# Side-chain swaps in a minibinder against a PTS IIA subunit

The target is the lactose/cellobiose-specific IIA subunit of a phosphotransferase system (PTS) from Eubacteriales.

Target sequence: MSNVENINLASMNMILSAGNARELYNQSMDCVENGDFTEGERLLARAEQEITEAHKLQTRLLQEAIEEEHPTITVLMVHAQDTIMAVDSEIRLIRRLQKLYRNLACGKEEEG

Starting binder, 82 residues: SERVLRKLKENFNDEELSKVASAAKRLEELKNNKEPLVIKARKFQKAFLRIVLESPDVELMKQALDVFLSNAAEAFAKVDSQ

Computed backbone of the complex, before any changes:
Amino acid sequence: MSNVENINLASMNMILSAGNARELYNQSMDCVENGDFTEGERLLARAEQEITEAHKLQTRLLQEAIEEEHPTITVLMVHAQDTIMAVDSEIRLIRRLQKLYRNLACGKEEEG
Amino acid sequence: SERVLRKLKENFNDEELSKVASAAKRLEELKNNKEPLVIKARKFQKAFLRIVLESPDVELMKQALDVFLSNAAEAFAKVDSQ
Repeated sequence: MSNVENINLASMNMILSAGNARELYNQSMDCVENGDFTEGERLLARAEQEITEAHKLQTRLLQEAIEEEHPTITVLMVHAQDTIMAVDSEIRLIRRLQKLYRNLACGKEEEG
Repeated sequence: SERVLRKLKENFNDEELSKVASAAKRLEELKNNKEPLVIKARKFQKAFLRIVLESPDVELMKQALDVFLSNAAEAFAKVDSQ
């Protein structure tokens, strides 16, 4: 019914997906720190799937807003977008950090 | 957790807290229910609590609360009609 209600529903789904991604990459990092690189990669790939879903929701929402004569933006929508961008940046850094950690762990084994 | 409960008490009045508690109790009773609207309401509860825990913005918290409670009410109406 309300355009605001629809925007806020989509925003909550975006926040959910971004939060799920954050949980997954934190768990991924725990695995990598314990030497389980296979499970770490699996969890990080799942985190990337969750943030991809959040981006799809964001794109749909923005496309619908552009089609409106008077586009509506809500505080919840702004937060959802900020969360998605923060999580996206964090995942990219986490992937680089895990690559560095893996290289350091491999190098230590070869020193012995 | 104690952190979430503290944040809820700091930022919401008694009426709002009563609604959150009532919805949470009903959703726990329905934890094994497979109705898609119940599953969605449990997901929105999770998203709402994340906002409460992570954000200092009361207006954002209240908008998230409205979305959560509206979806919970829809889920409860669906279950009650079955």

All structures and outcomes here are computed, so each verdict reflects a prediction of the interface and not a laboratory measurement.

## Binder helix 3

The first mutant carries p.Ile51Met in binder helix 3, where the isoleucine rests against target Ile15. The swap is predicted to be neutral, and the starting design is kept. Methionine still meets Ile15 and also reaches target Leu76 and His79, while binder Arg50 loses its hydrogen bond to the backbone of target Leu16. The wider reach may be offset by that loss, or by the cost of ordering a flexible side chain.

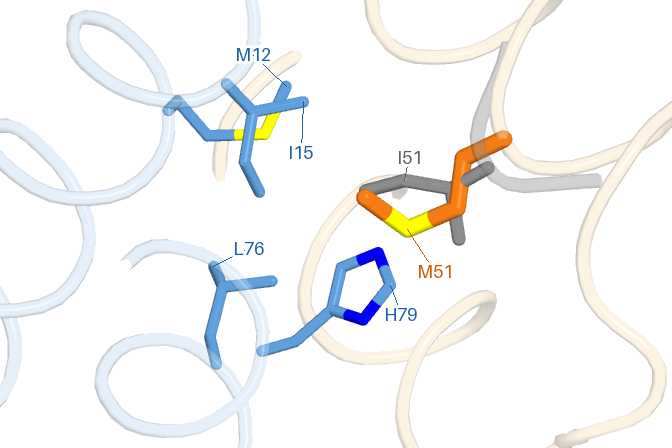
The p.Ile51Met swap, with the old side chain in gray, the new one in orange and target Met12, Ile15, Leu76 and His79 in blue. Only one of the repeated predictions is pictured each time, with dashes for its possible hydrogen bonds; some don't hold up in repeat predictions, and the text doesn't count them.

In p.Lys43Gln, a neutral amide replaces a helix 3 lysine that lies against target Leu16. Predicted affinity is much higher, and this mutant becomes the best design so far. Gln43 keeps the Leu16 contact, and binder Lys40, one turn away, gains a hydrogen bond to target Asn13. An uncharged side chain probably sits more easily beside leucine, and removing a neighboring positive charge may help Lys40 settle.

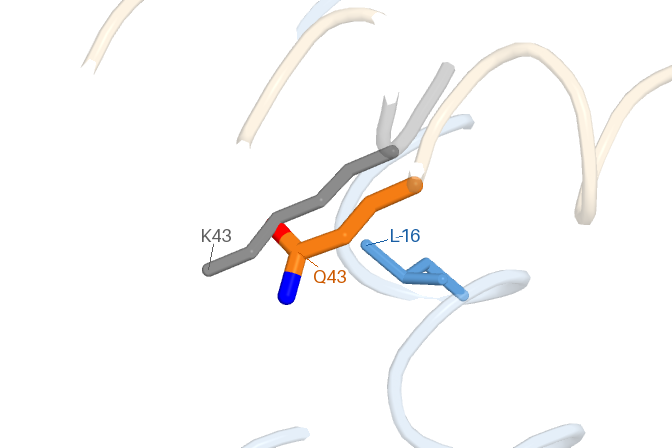
The p.Lys43Gln swap beside target Leu16.

With Gln43 in place, p.Ala47Thr enlarges another helix 3 residue that touches target Leu16. The change is computed to be favorable, and it is carried forward with Gln43. Thr47 contacts target Met12 and Ile15 in place of Leu16, and binder Glu59 now leans on target Val75. The branched side chain may fill space along this nonpolar patch that alanine leaves open.

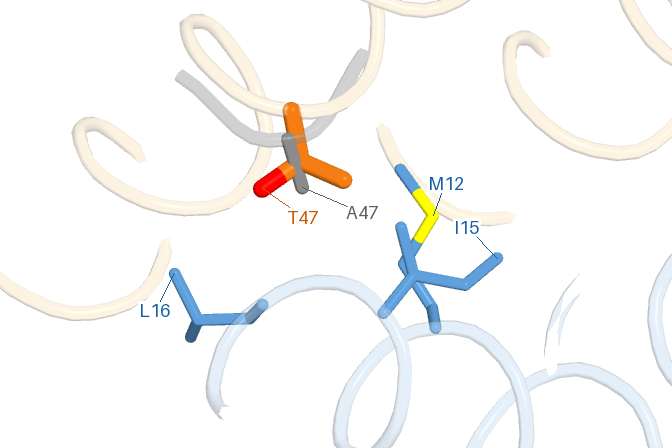
The p.Ala47Thr swap with target Met12, Ile15 and Leu16.

Binder Phe44, also in helix 3, spreads its ring across target Leu9, Met12, Asn13 and Leu16, and p.Phe44Ile makes it aliphatic. Compared with the best design so far, predicted affinity is much lower. Ile44 holds only Met12. The hydrogen bond from binder Lys40 to target Asn13 disappears, as do the contacts of binder Ile51 with target Ile15 and binder Glu59 with target Val75. These scattered losses suggest that the shape of the ring helps seat the whole binder.

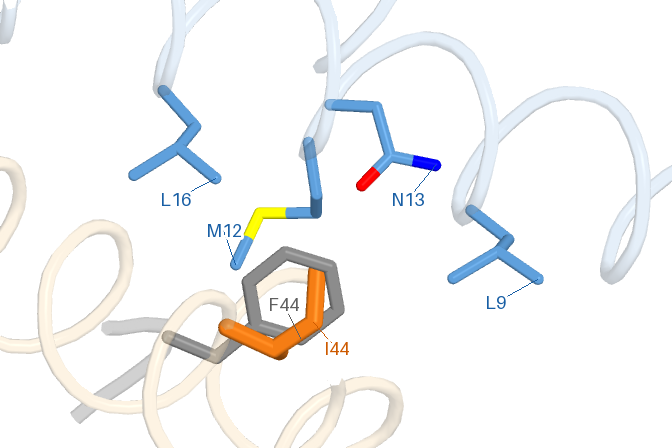
The p.Phe44Ile swap among target Leu9, Met12, Asn13 and Leu16.

## The binder loop and flanking polar residues

The p.Pro56Asp swap alters the loop between binder helices 3 and 4, at a proline with no consistent target contact. It is predicted to be tolerated without a gain, so proline stays. Aspartate is similarly disengaged, although binder Gln63 picks up a hydrogen bond to the backbone of target Val75. The position probably lies too far from the target for its chemistry to matter much.

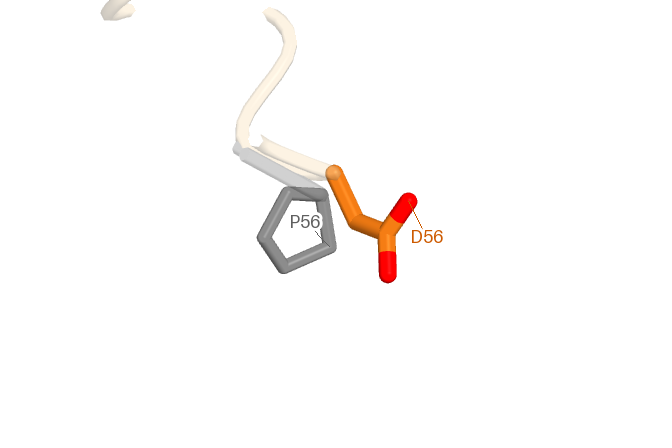
The p.Pro56Asp swap, with no target residue near enough to be drawn.

Binder Arg50 in helix 3 forms a salt bridge with target Glu23, and p.Arg50Leu takes away its charge. Predicted affinity is about the same, and the swap is not adopted. Leu50 finds no lasting partner on the target, while binder Gln63 again bonds to the backbone of target Val75. The salt bridge may be worth little, as is common when water competes for the charges, or the new bond may compensate for it.

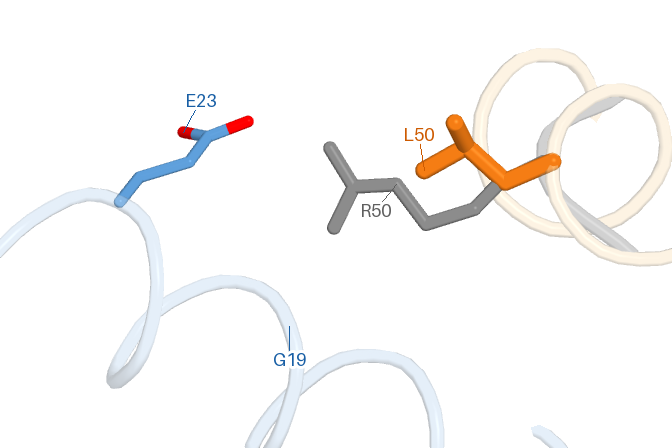
The p.Arg50Leu swap near target Gly19 and Glu23.

In binder helix 4, p.Gln63Tyr replaces a glutamine that lies against target Leu76 and hydrogen-bonds to its backbone. This swap is predicted to be severely damaging. The mutant cannot be placed on the target with confidence, so no new contacts are available to explain the result. One possibility is that the rigid, bulky ring cannot fit where the slender amide approaches the backbone.

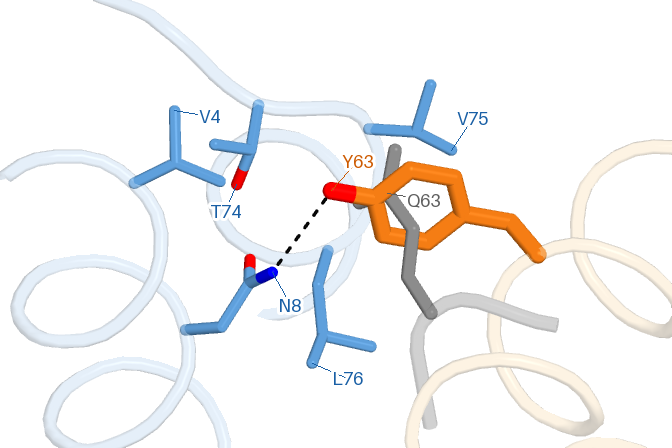
The p.Gln63Tyr swap with target Val4, Asn8, Thr74, Val75 and Leu76.

## Side chains facing target Met12

The p.Phe44Asn mutant puts a small polar amide where the binder's ring covers target Leu9, Met12, Asn13 and Leu16. It is computed to be strongly unfavorable. Asn44 only grazes Leu9, Met12 and Asn13. Binder Lys46 and Arg50 gain hydrogen bonds to target Asn20 and the Leu16 backbone, respectively, but binder Glu59 leaves target Val75 and binder Gln63 loses its bond to the backbone of target Leu76. The added polar contacts apparently cannot replace a closely fitted nonpolar surface.

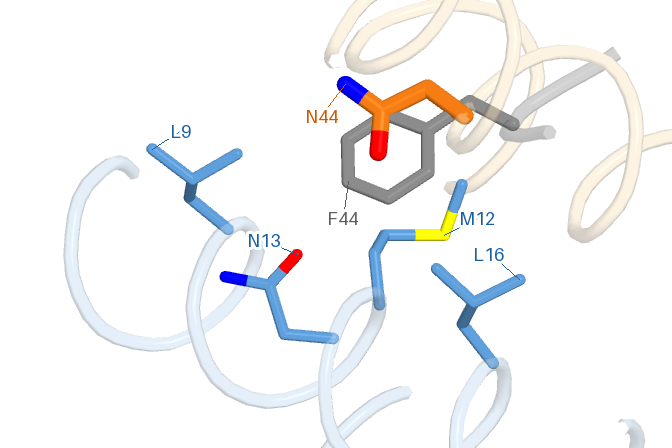
The p.Phe44Asn swap facing target Leu9, Met12, Asn13 and Leu16.

Binder Ala64 touches target Met12 from helix 4, and p.Ala64Ser adds a hydroxyl to it. The computed effect is neutral, leaving the best design so far unchanged. Serine keeps the Met12 contact, probably because it is close to alanine in size.

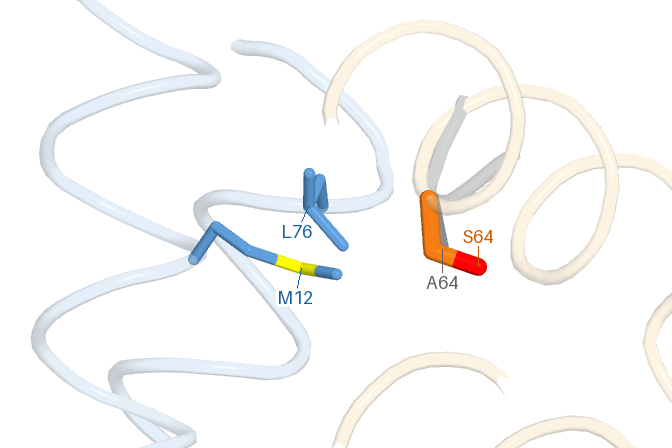
The p.Ala64Ser swap beside target Met12 and Leu76.

At the same position, p.Ala64Ile exchanges the methyl group that meets target Met12 for a larger, branched hydrocarbon. Here predicted affinity is far lower. Ile64 still contacts Met12, but the salt bridge between binder Arg50 and target Glu23 is lost. A change that distant suggests that the extra bulk shifts the binder on the target, and that size matters more than hydrophobicity at this site.

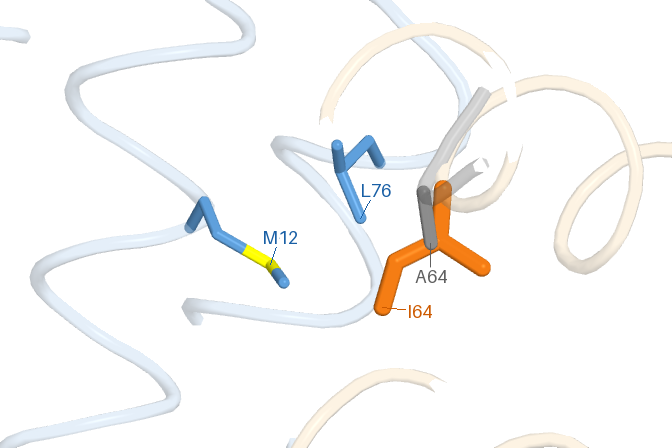
The p.Ala64Ile swap beside target Met12 and Leu76.

With p.Phe44Met, a flexible nonpolar chain replaces the ring that spans target Leu9, Met12, Asn13 and Leu16. The swap is computed to be unfavorable. Met44 retains only Met12. Binder Lys40 trades its bond to target Asn13 for contact with Leu9, and binder Lys46 bonds to target Asn20. Meanwhile, binder Ile51 parts from target Ile15, and binder Gln63 loses its backbone bond with target Leu76. The penalty is milder than with isoleucine or asparagine, perhaps because methionine can adapt to part of the space the ring occupies.

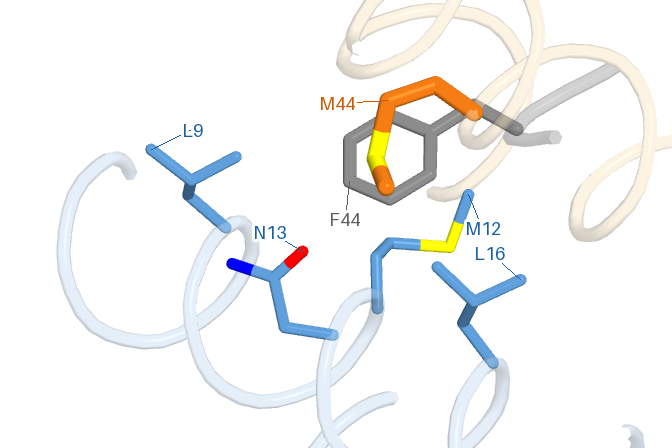
The p.Phe44Met swap with target Leu9, Met12, Asn13 and Leu16.

The p.Phe44Trp mutant presents a larger aromatic group to the same target residues, Leu9, Met12, Asn13 and Leu16. It is predicted to be highly damaging. Trp44 keeps Leu9, Met12 and Asn13 but misses Leu16, and binder Val67 loses contact with target Leu9. These modest changes only partly explain so large an effect. The indole may be too big to sit as the phenyl ring does, which would make aromatic character alone insufficient.

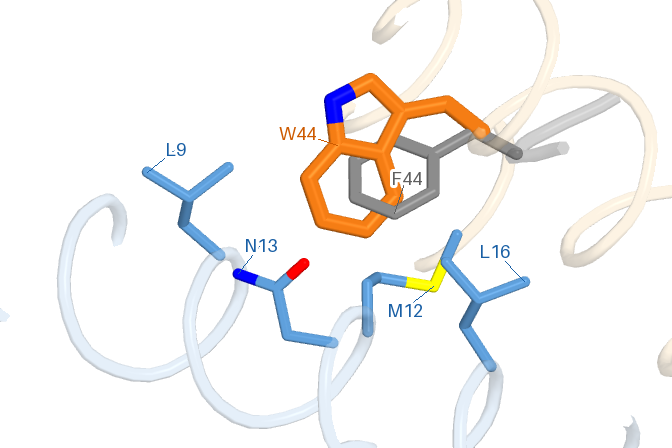
The p.Phe44Trp swap among target Leu9, Met12, Asn13 and Leu16.

Binder Thr47 rests on target Met12 and Ile15, and p.Thr47Ile keeps its branching while making it larger and fully nonpolar. Predicted affinity is essentially unchanged, so threonine is retained. Ile47 adds target Leu16 to those contacts, binder Lys40 also reaches Leu16, and binder Gln63 bonds to the backbone of target Val75. In exchange, binder Phe44 loses target Asn13 and Leu16, and binder Lys46 loses its salt bridge with target Glu23. The gains and losses appear to cancel.

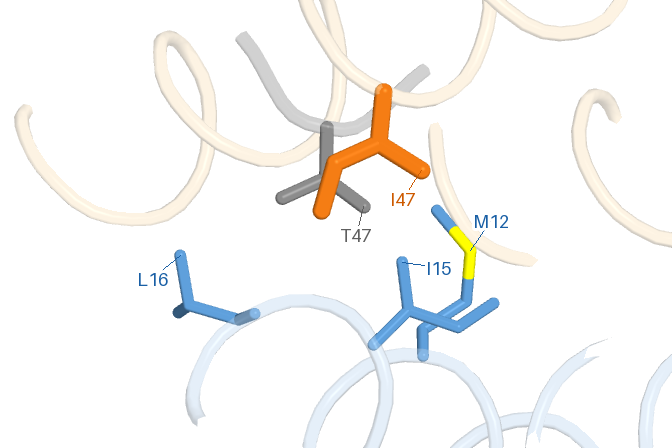
The p.Thr47Ile swap with target Met12, Ile15 and Leu16.

In p.Phe44Leu, leucine takes the place of the ring lying over target Leu9, Met12, Asn13 and Leu16. The result is computed to be very unfavorable. Leu44 reaches only Leu9 and Met12. Binder Lys46 gains a bond to target Asn20, but binder Lys40, Ile51 and Glu59 lose their respective contacts with target Asn13, Ile15 and Val75. The resemblance to the Ile44 mutant suggests that hydrophobicity cannot substitute for the size and flatness of phenylalanine.

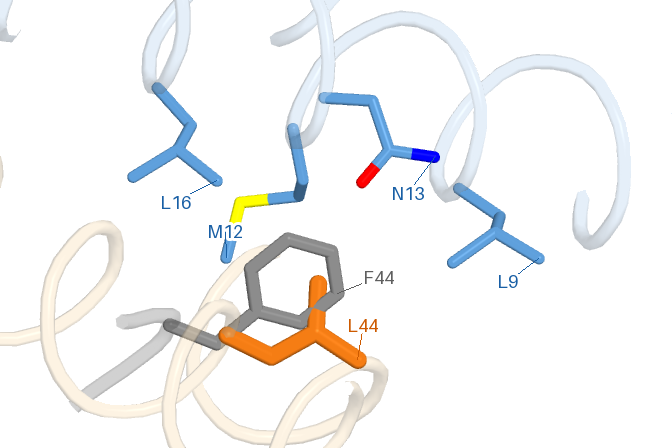
The p.Phe44Leu swap facing target Leu9, Met12, Asn13 and Leu16.

One turn along binder helix 3, p.Phe48Leu makes the same substitution at a ring that brushes target Met12. It is predicted to be tolerated, with no advantage, and is not carried forward. Leu48 meets Met12 just as lightly. This ring probably contributes little to the interface, so a smaller hydrophobic residue can stand in for it.

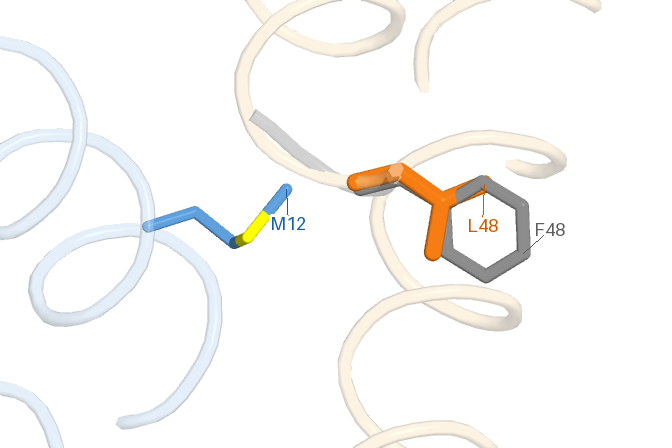
The p.Phe48Leu swap near target Met12.

## Binder helix 4 near target Val75

Binder Leu60 sits against target Val75, Leu76 and His79, and p.Leu60Trp introduces an indole there. Predicted affinity is much lower than for the best design so far. Trp60 keeps Val75 and His79 but loses Leu76, while binder Gln63 gains a hydrogen bond to target Asn8. The broad ring is probably unable to settle into a space that suits leucine.

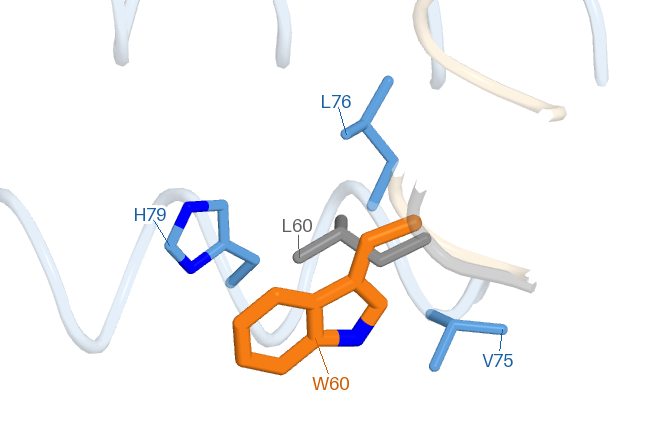
The p.Leu60Trp swap with target Val75, Leu76 and His79.

The p.Glu59Arg swap reverses the charge of the adjacent binder residue, which leans on target Val75. It is computed to be unfavorable, and glutamate stays. Arg59 makes no persistent contact with the target. Losing Val75 may account for the decline, but the contacts do not show whether charge also plays a part.

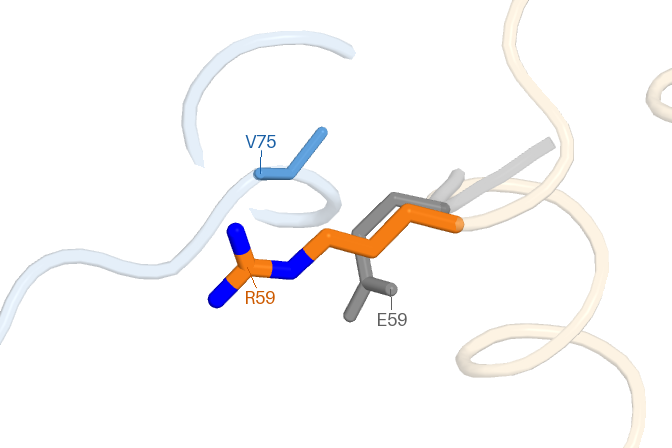
The p.Glu59Arg swap beside target Val75.

## The whole interface

The best design overall combines p.Lys43Gln and p.Ala47Thr. Its predicted affinity is much higher than that of the starting binder, and its interface is modelled with confidence.

Final binder: SERVLRKLKENFNDEELSKVASAAKRLEELKNNKEPLVIKARQFQKTFLRIVLESPDVELMKQALDVFLSNAAEAFAKVDSQ

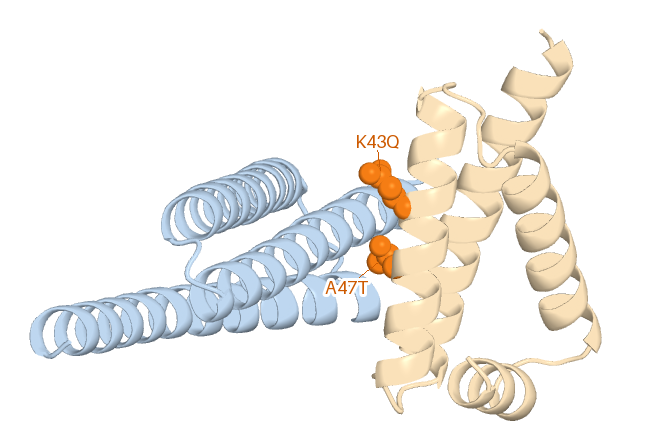
The final complex, with the target in pale blue, the binder in pale orange and the side chains that differ from the start as orange spheres.

The predictions favor a binder that closely fits the target's helical surface at Leu9, Met12, Ile15 and Leu16, along with the patch formed by Val75, Leu76 and His79. On binder helix 3, they favor phenylalanine at position 44 over every aliphatic, polar or larger aromatic replacement tried. They prefer neutral glutamine to lysine at 43, and a branched residue at 47, where threonine and isoleucine do about equally well. On binder helix 4, they favor leucine at 60, glutamine at 63 for its hydrogen bond to the target backbone, glutamate over arginine at 59, and a small residue such as alanine or serine at 64.

Binder positions 48, 50, 51 and 56 each accept the one alternative tried, even when that costs a salt bridge to target Glu23. The changes predicted to do most harm are replacing Phe44 and placing bulky side chains at binder positions 60, 63 or 64.